# Designing a nanobody against glucosamine 6-phosphate N-acetyltransferase

The target is glucosamine 6-phosphate N-acetyltransferase from Glomeraceae.

Target sequence: MSTLFSIDYISSEVQESLPKGYVLRPLSNDDYERGFFNVLSKRFNYMKARNDEYFIIVIVSPEDCIIGTGTIFIERKFIFNAGLVGHIEDVAIDKNHQGKHFGLSIIQALKYIGVKTGCVKAILDCSVKNIPFYEKCGFRSRCHENTWIVKPI

Starting nanobody, numbered sequentially along its chain: QVQLQESGGGLVQPGGSLRLSCAASGRISSIYSASWFRQAPGKEREFVAVANWVRGREFYADSVQGRFTVSRDDAKNTVYLQMNSLKPEDTAVYYCAIRLSPSFFSNYRYWGQGTQVTVSA

Backbone model:
């Protein structure tokens, strides 16, 4: 089993806050066997080679199933004092595990990674219905997302 | 579609044993994991035990660790919960659940209807 990045980036406080038998950890190269995406190998190797930028975490149930995931991507900027900005993406909780604080655990873990990597801020986009959740996580709504969909030929 | 039927519940004295069965029928190619839950009157359903034979993993709630064991008989598509050293606080309706696939985005558990276990002197 090969993890995407070091366990040192995982907050022990967040791990201790999970219900017994649940584990929050870096994505592993064999997590497709636990229900993660099955087109992992090339993508995993690409991100592992750049694991100072790509941080994907999972929550694994006592059944050995992935029930939650989230990503923080670290953007290096020249503007804004050459700072680091974290981009939180792909936060999802299995529908049968919603309402049990797993989403909060994911966000807390991603914020810890942002702090540990030296980000000056973290940003995300969310649907209007999820704004109250992210406000409880300490985010402030600033902008609306504008999307252009690329249609392959 | 998959249907689960629990059996083997009943009345037992403290310190006694029961073996619950969960018979699965329908379109079953393989079982990824099997779980047992219980619900006492006026309480929320709580986790009891799980076995994942694909990954070779078992996990038990603290309250039953060392007393309960999950097993299966593949030929019969049946999952078992062996309950030993039973206590009055084990009194509940017991539910089995199975998962056929670990797919994160289309994940689904099939549930049984439950079987009553009563532990009293």
């Amino acid at each position: 089993m090969s993890t995407l990045f070091s366990i040192d980036y995982i907050s022990s406080e967040v791990q201790e806050s999970l219900p017994k038998g649940y584990v929050l950890r870096p994505l592993s190269n064999d997590d497709y066997e636990r229900g993660f995406f099955n087109v992992l190998s090339k993508r995993f190797n690409y991100m592992k080679a750049r694991n100072d930028e790509y941080f994907i975490i999972v929550i694994v149930s006592p059944e050995d199933c992935i029930i939650g995931t989230g990503t923080i991507f670290i953007e290096r900027k020249f503007i804004f004092n050459a700072g680091l900005v974290g981009h939180i993406e792909d936060v999802a909780i299995d529908k049968n595990h919603q309402g049990k604080h797993f989403g909060l655990s994911i966000i807390q873990a991603l914020k810890y990674i942002g702090v540990k990597t030296g980000c000056v801020k973290a940003i995300l986009d969310c649907s209007v219905k999820n704004i109250p959740f992210y406000e409880k996580c300490g985010f402030r709504s600033r902008c609306h997302e504008n999307t252009w969909i690329v249609k392959p030929i | 579609q998959v249907q689960l039927q629990e059996s083997g519940g009943g009345l037992v004295q403290p310190g006694g044993s029961l073996r619950l069965s969960c018979a699965a029928s329908g379109r079953i190619s393989s079982i990824y994991s099997a779980s047992w839950f219980r619900q006492a009157p006026g309480k929320e359903r709580e986790f009891v035990a799980v076995a994942n034979w694909v990954r070779g993993r078992e996990f038990y709630a603290d309250s039953v660790q060392g007393r309960f064991t999950v097993s299966r008989d593949d030929a019969k598509n049946t999952v078992y919960l062996q309950m030993n050293s039973l206590k009055p606080e084990d009194t509940a309706v017991y539910y089995c659940a199975i998962r056929l696939s670990p797919s994160f985005f289309s994940n689904y558990r099939y549930w049984g209807q439950g079987t009553q276990v009563t532990v009293s002197a």

All structures and binding changes here are computed predictions, unconfirmed by measurement.

## CDR3 and CDR1 around target Gly35

Problem: If binder Pro102 were changed to Val, would binding suffer?

Solution: Yes, predicted binding suffers greatly. Pro102 in CDR3 rests against target Arg34 and Gly35, and the mutant has no reliable pose. Proline's ring may hold the loop in a shape that fits there.

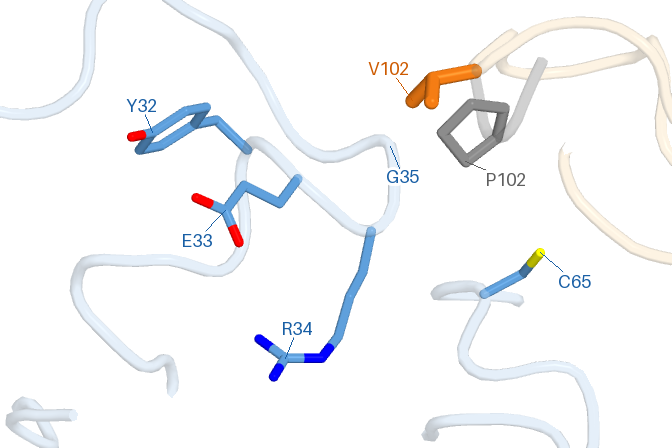
Pro102 to Val, overlaid on the earlier pose, with the old side chain gray, the new one orange and target residues, including Arg34 and Gly35, blue. Here and below, any dashes link polar atoms that lie close in one sampled model; the text counts only contacts that most of the models share.

Problem: Does Pro102 to Ser make a better or a worse binder?

Solution: A far worse one, by prediction. The fit against target Arg34 and Gly35 again becomes uncertain. Neither a polar nor a hydrophobic replacement serves, which suggests that proline's backbone constraint matters.

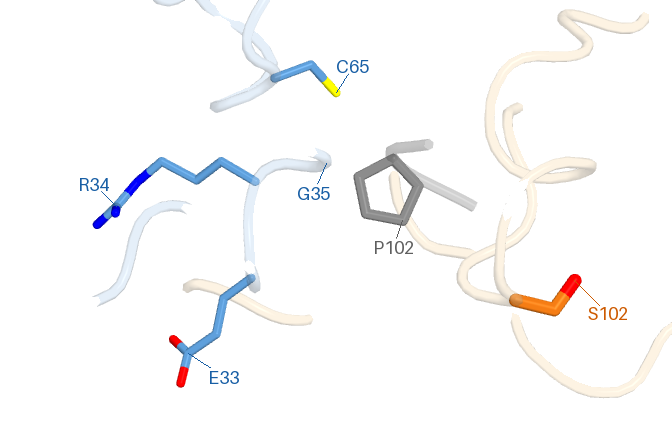
Pro102 to Ser, overlaid on the earlier pose by target Arg34 and Gly35.

Problem: After Tyr32 to Thr and Phe104 to Ile together, how well does the nanobody bind?

Solution: Much less well, the prediction says. Tyr32 in CDR1 hydrogen-bonds to the backbone of target Glu33 and Asp64. Phe104 makes a backbone hydrogen bond with target Gly35 and lies against Ile66 through Gly68 and Ala92 through Asp94. The mutant cannot be placed confidently, and losing either ring could be responsible.

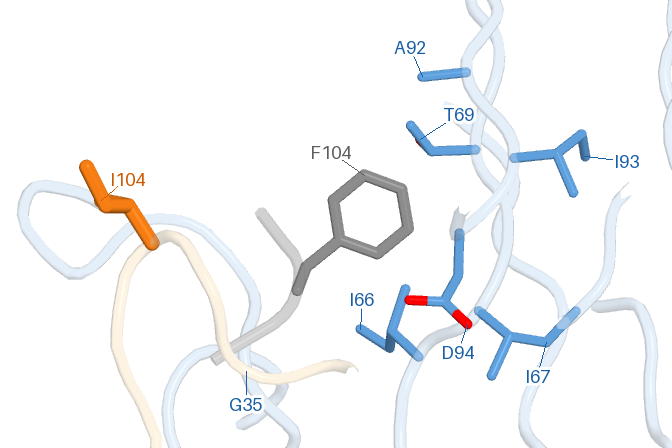
Phe104 to Ile, overlaid on the earlier pose by target Ile66, Ile67 and Ala92.

## CDR2 and the target's acidic patch

Problem: Binder Val50 to Thr would impair recognition of the target. True?

Solution: True, predicted recognition is badly impaired. Val50 sits against target Pro62 and Glu63. Threonine is similar in size yet gives no dependable pose, so its hydroxyl probably suits this packing site poorly.

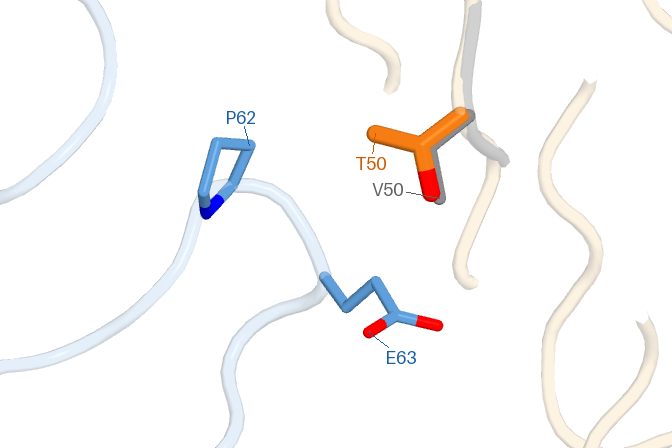
Val50 to Thr, overlaid on the earlier pose by target Pro62 and Glu63.

Problem: If binder Arg55 were changed to Tyr, would binding suffer?

Solution: Yes, modelled binding falls sharply. Arg55 forms salt bridges with target Asp30, Glu33 and Asp64, though it also lies near the positive Arg34. Tyrosine leaves the pose unresolved. It removes the charge and adds a rigid ring that may be hard to accommodate.

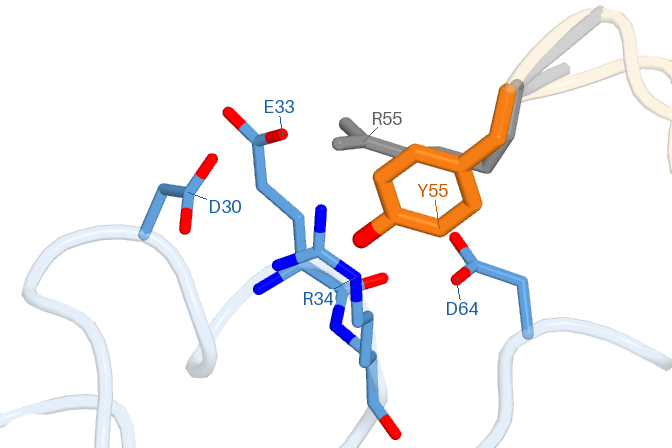
Arg55 to Tyr, overlaid on the earlier pose by target Asp30, Glu33, Arg34 and Asp64.

## CDR3 and CDR2 near target Ala92 and the acidic loop

Problem: Does Phe105 to Met make a better or a worse binder?

Solution: A better one, as computed, and it replaces the starting design as the running best. Phe105 in CDR3 contacts target Phe37, whereas methionine contacts Ala92. A flexible hydrophobic chain may settle more easily into this surface.

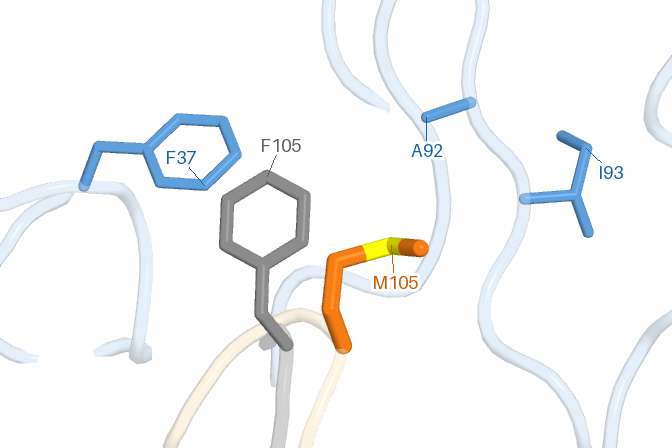
Phe105 to Met, with target Phe37, Ala92 and Ile93.

Problem: After Arg109 to Gln, how well does the nanobody bind?

Solution: It is predicted to bind better, and the mutation joins Met105 in the running best. A salt bridge to target Glu63 gives way to a glancing contact, which does not itself explain the gain. Binder Arg99 also pairs with Glu63, so a second arginine may be redundant.

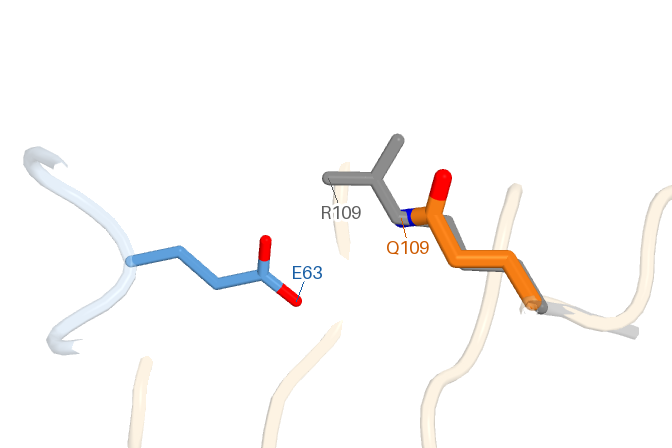
Arg109 to Gln, with target Glu63.

Problem: Binder Arg55 to Ser together with Asn107 to Ser would impair recognition. True?

Solution: Not true; predicted recognition improves, and both mutations enter the running best. Ser55 gives up arginine's salt bridges and only grazes target Asp64. Asn107 hydrogen-bonds to target Asp94, whereas Ser107 has no lasting contact. Binder Arg57 also loses its salt bridge to target Asp64.

These losses do not explain the gain, and neither mutation can be credited alone. Position 55 evidently can do without a charge here. Serine may avoid both repulsion from target Arg34 and the bulk of tyrosine.

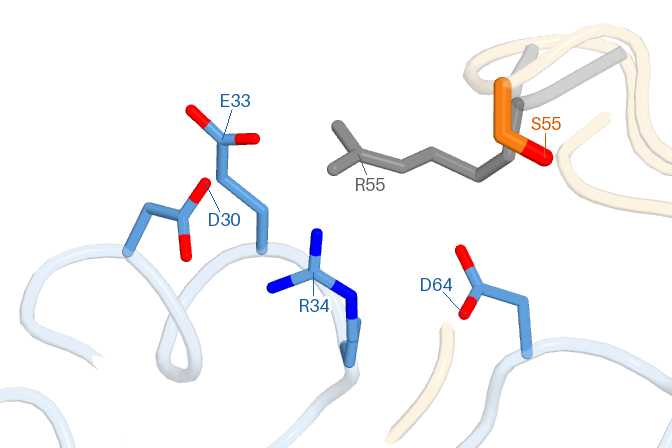
Arg55 to Ser, with target Asp30, Glu33, Arg34 and Asp64.

## CDR1 and CDR2 around target Pro62 and Glu63

Problem: If binder Ser35 were changed to Gly, would binding suffer?

Solution: Yes, it is expected to suffer severely. In the running best, Ser35 only brushes target Glu63, so contacts hardly explain why the mutant lacks a convincing pose. Glycine may loosen the backbone supporting CDR1.

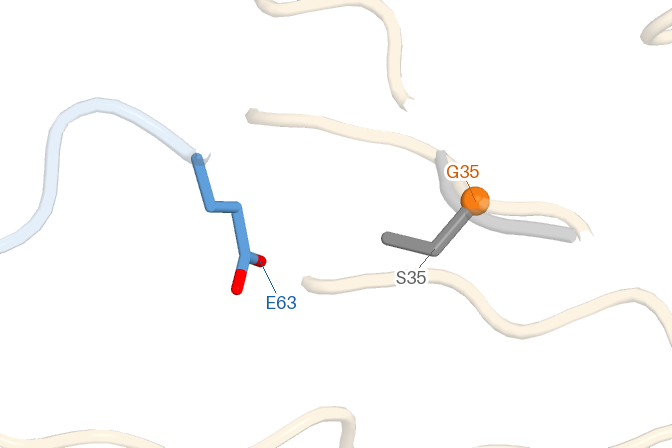
Ser35 to Gly, overlaid on the earlier pose by target Glu63.

Problem: Does Phe59 to Gln make a better or a worse binder?

Solution: A much worse one, by prediction. Phe59 in CDR2 lies across target Lys20, Gly21 and Pro62. Glutamine yields no reliable placement, plausibly because a flexible polar chain cannot replace that flat, nonpolar face.

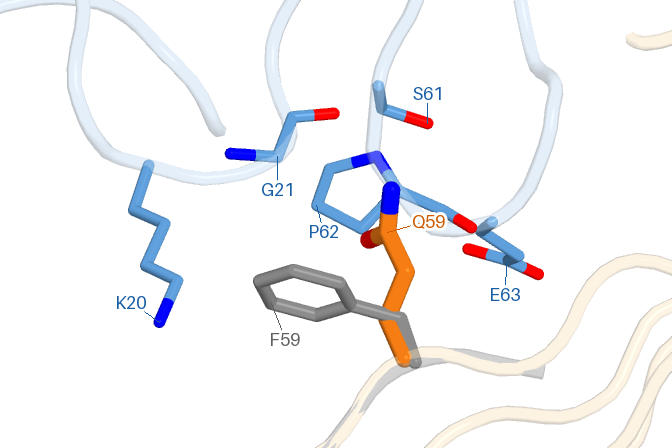
Phe59 to Gln, overlaid on the earlier pose by target Lys20, Gly21 and Pro62.

Problem: After Phe59 to Tyr, how well does the nanobody bind?

Solution: Far less well, as modelled. Tyrosine keeps the ring that meets target Lys20, Gly21 and Pro62, yet the pose is uncertain. Taken with glutamine, this suggests a site that tolerates polar groups poorly, and the hydroxyl may also lack room.

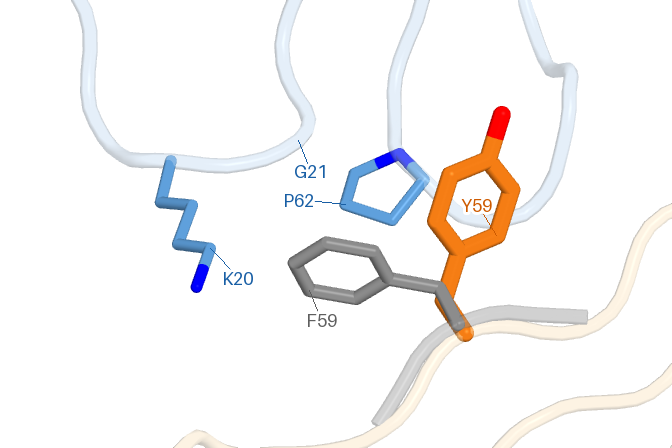
Phe59 to Tyr, overlaid on the earlier pose by target Lys20, Gly21 and Pro62.

Problem: Binder Ser33 to Lys would impair recognition. True?

Solution: True, computed recognition drops steeply. Ser33 nestles against target Glu63 and hydrogen-bonds to it. Lysine offers a complementary charge but finds no clear pose, probably because it is too long for so close a contact.

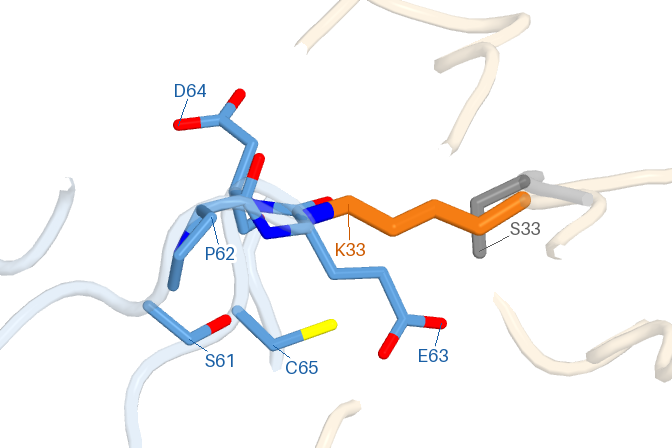
Ser33 to Lys, overlaid on the earlier pose by target Pro62, Glu63 and Asp64.

## The loops flanking target Glu63 through Cys65

Problem: If binder Ser107 to Arg and Gln109 to Trp were made together, would binding suffer?

Solution: Yes, predicted binding is far weaker. Ser107 has no stable target partner and Gln109 only skims target Glu63, so little contact is at stake, yet the mutant's placement is unreliable. Either large side chain might crowd the interface or reshape CDR3.

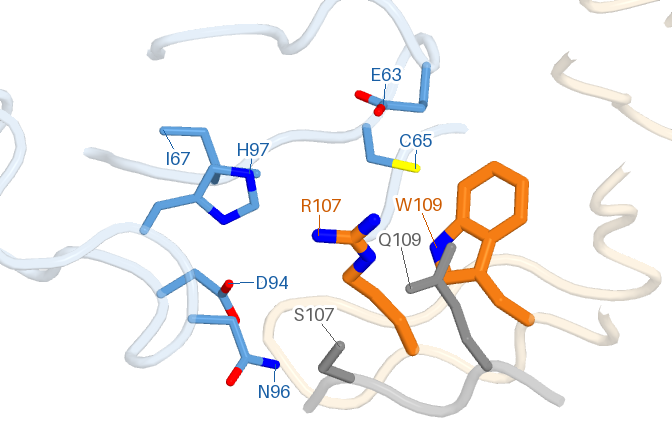
Ser107 to Arg and Gln109 to Trp, with target Glu63, Cys65, Ile67 and Asp94.

Problem: Do Asn52 to Ser and Pro102 to Phe together make a better or a worse binder?

Solution: A far worse one, as computed. Asn52 hydrogen-bonds to the backbone of target Glu63, and Pro102 meets target Arg34 and Gly35. The mutant has no trustworthy pose. Losing proline could suffice, given the earlier mutants, so the effect of Ser52 is unknown.

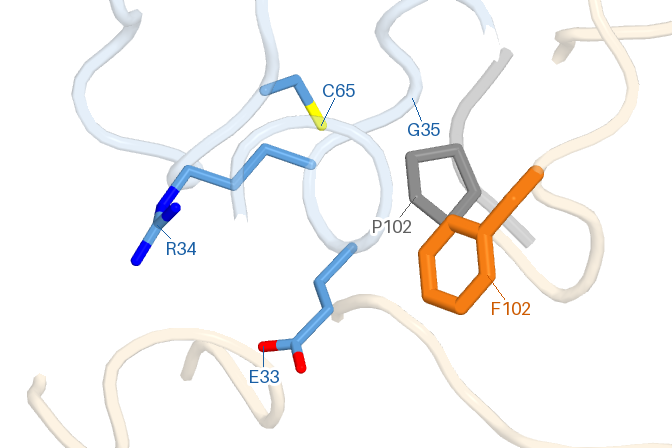
Pro102 to Phe, overlaid on the earlier pose by target Arg34 and Gly35.

Problem: After Tyr32 to Asn, how well does the nanobody bind?

Solution: It is expected to bind much less well. In the running best, Tyr32 hydrogen-bonds to the backbone of target Asp64 and leans on Asp64 and Cys65. Asparagine gives no settled pose. Like threonine, it probably lacks the reach and surface to do both jobs.

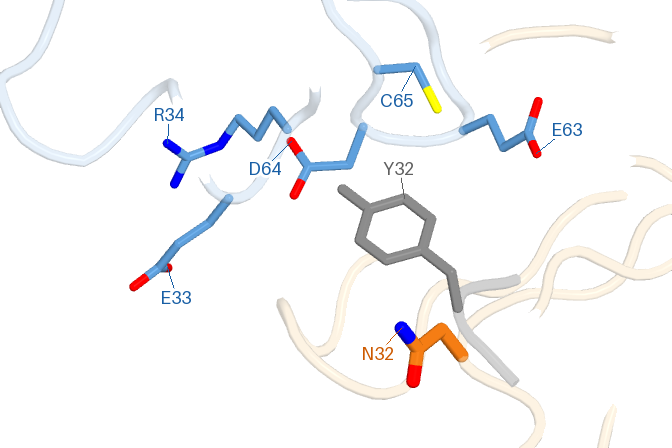
Binder Tyr32 to Asn, overlaid on the earlier pose by target Asp64 and Cys65.

## The whole interface

The best design overall carries Arg55 to Ser, Phe105 to Met, Asn107 to Ser and Arg109 to Gln. It is predicted to bind far better than the start, with moderate confidence in the modelled interface.

Final sequence: QVQLQESGGGLVQPGGSLRLSCAASGRISSIYSASWFRQAPGKEREFVAVANWVSGREFYADSVQGRFTVSRDDAKNTVYLQMNSLKPEDTAVYYCAIRLSPSFMSSYQYWGQGTQVTVSA

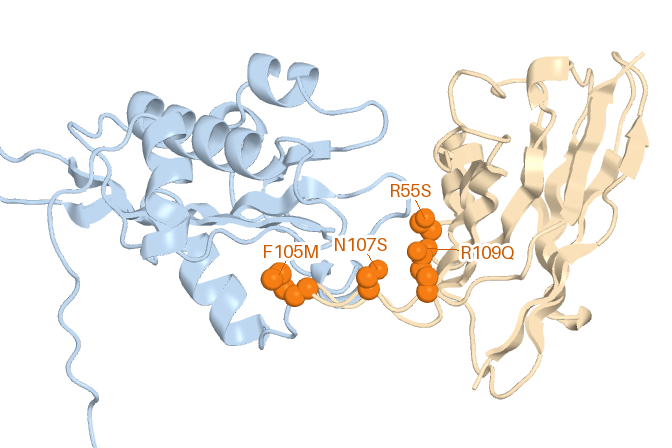
The final complex, with the target pale blue, the binder pale orange and side chains that differ from the start as orange spheres.

The predictions favor a binder that surrounds target Glu63 with a small hydrogen-bonding Ser33, a nonpolar Val50, a backbone-binding Asn52 and a single salt bridge from Arg99. Nearby, they favor tyrosine at binder position 32, against target Asp64 and Cys65, and phenylalanine at 59, against target Lys20, Gly21 and Pro62. Binder Arg57 hydrogen-bonds to the backbone of target Gly21, and binder Asp62 pairs with target Lys20, though neither is tested by mutation, and nor is Arg99.

In CDR3, the favored design keeps a rigid Pro102, a broadly packed aromatic Phe104 and a flexible hydrophobic Met105. It has modest, uncharged polar residues at binder positions 55, 107 and 109, so more salt bridges need not mean better predicted binding.

The predictions argue against replacing binder Pro102, shortening Tyr32, adding polarity at 50 or 59, and placing lysine at 33, glycine at 35, tyrosine at 55 or large side chains at 107 and 109 together.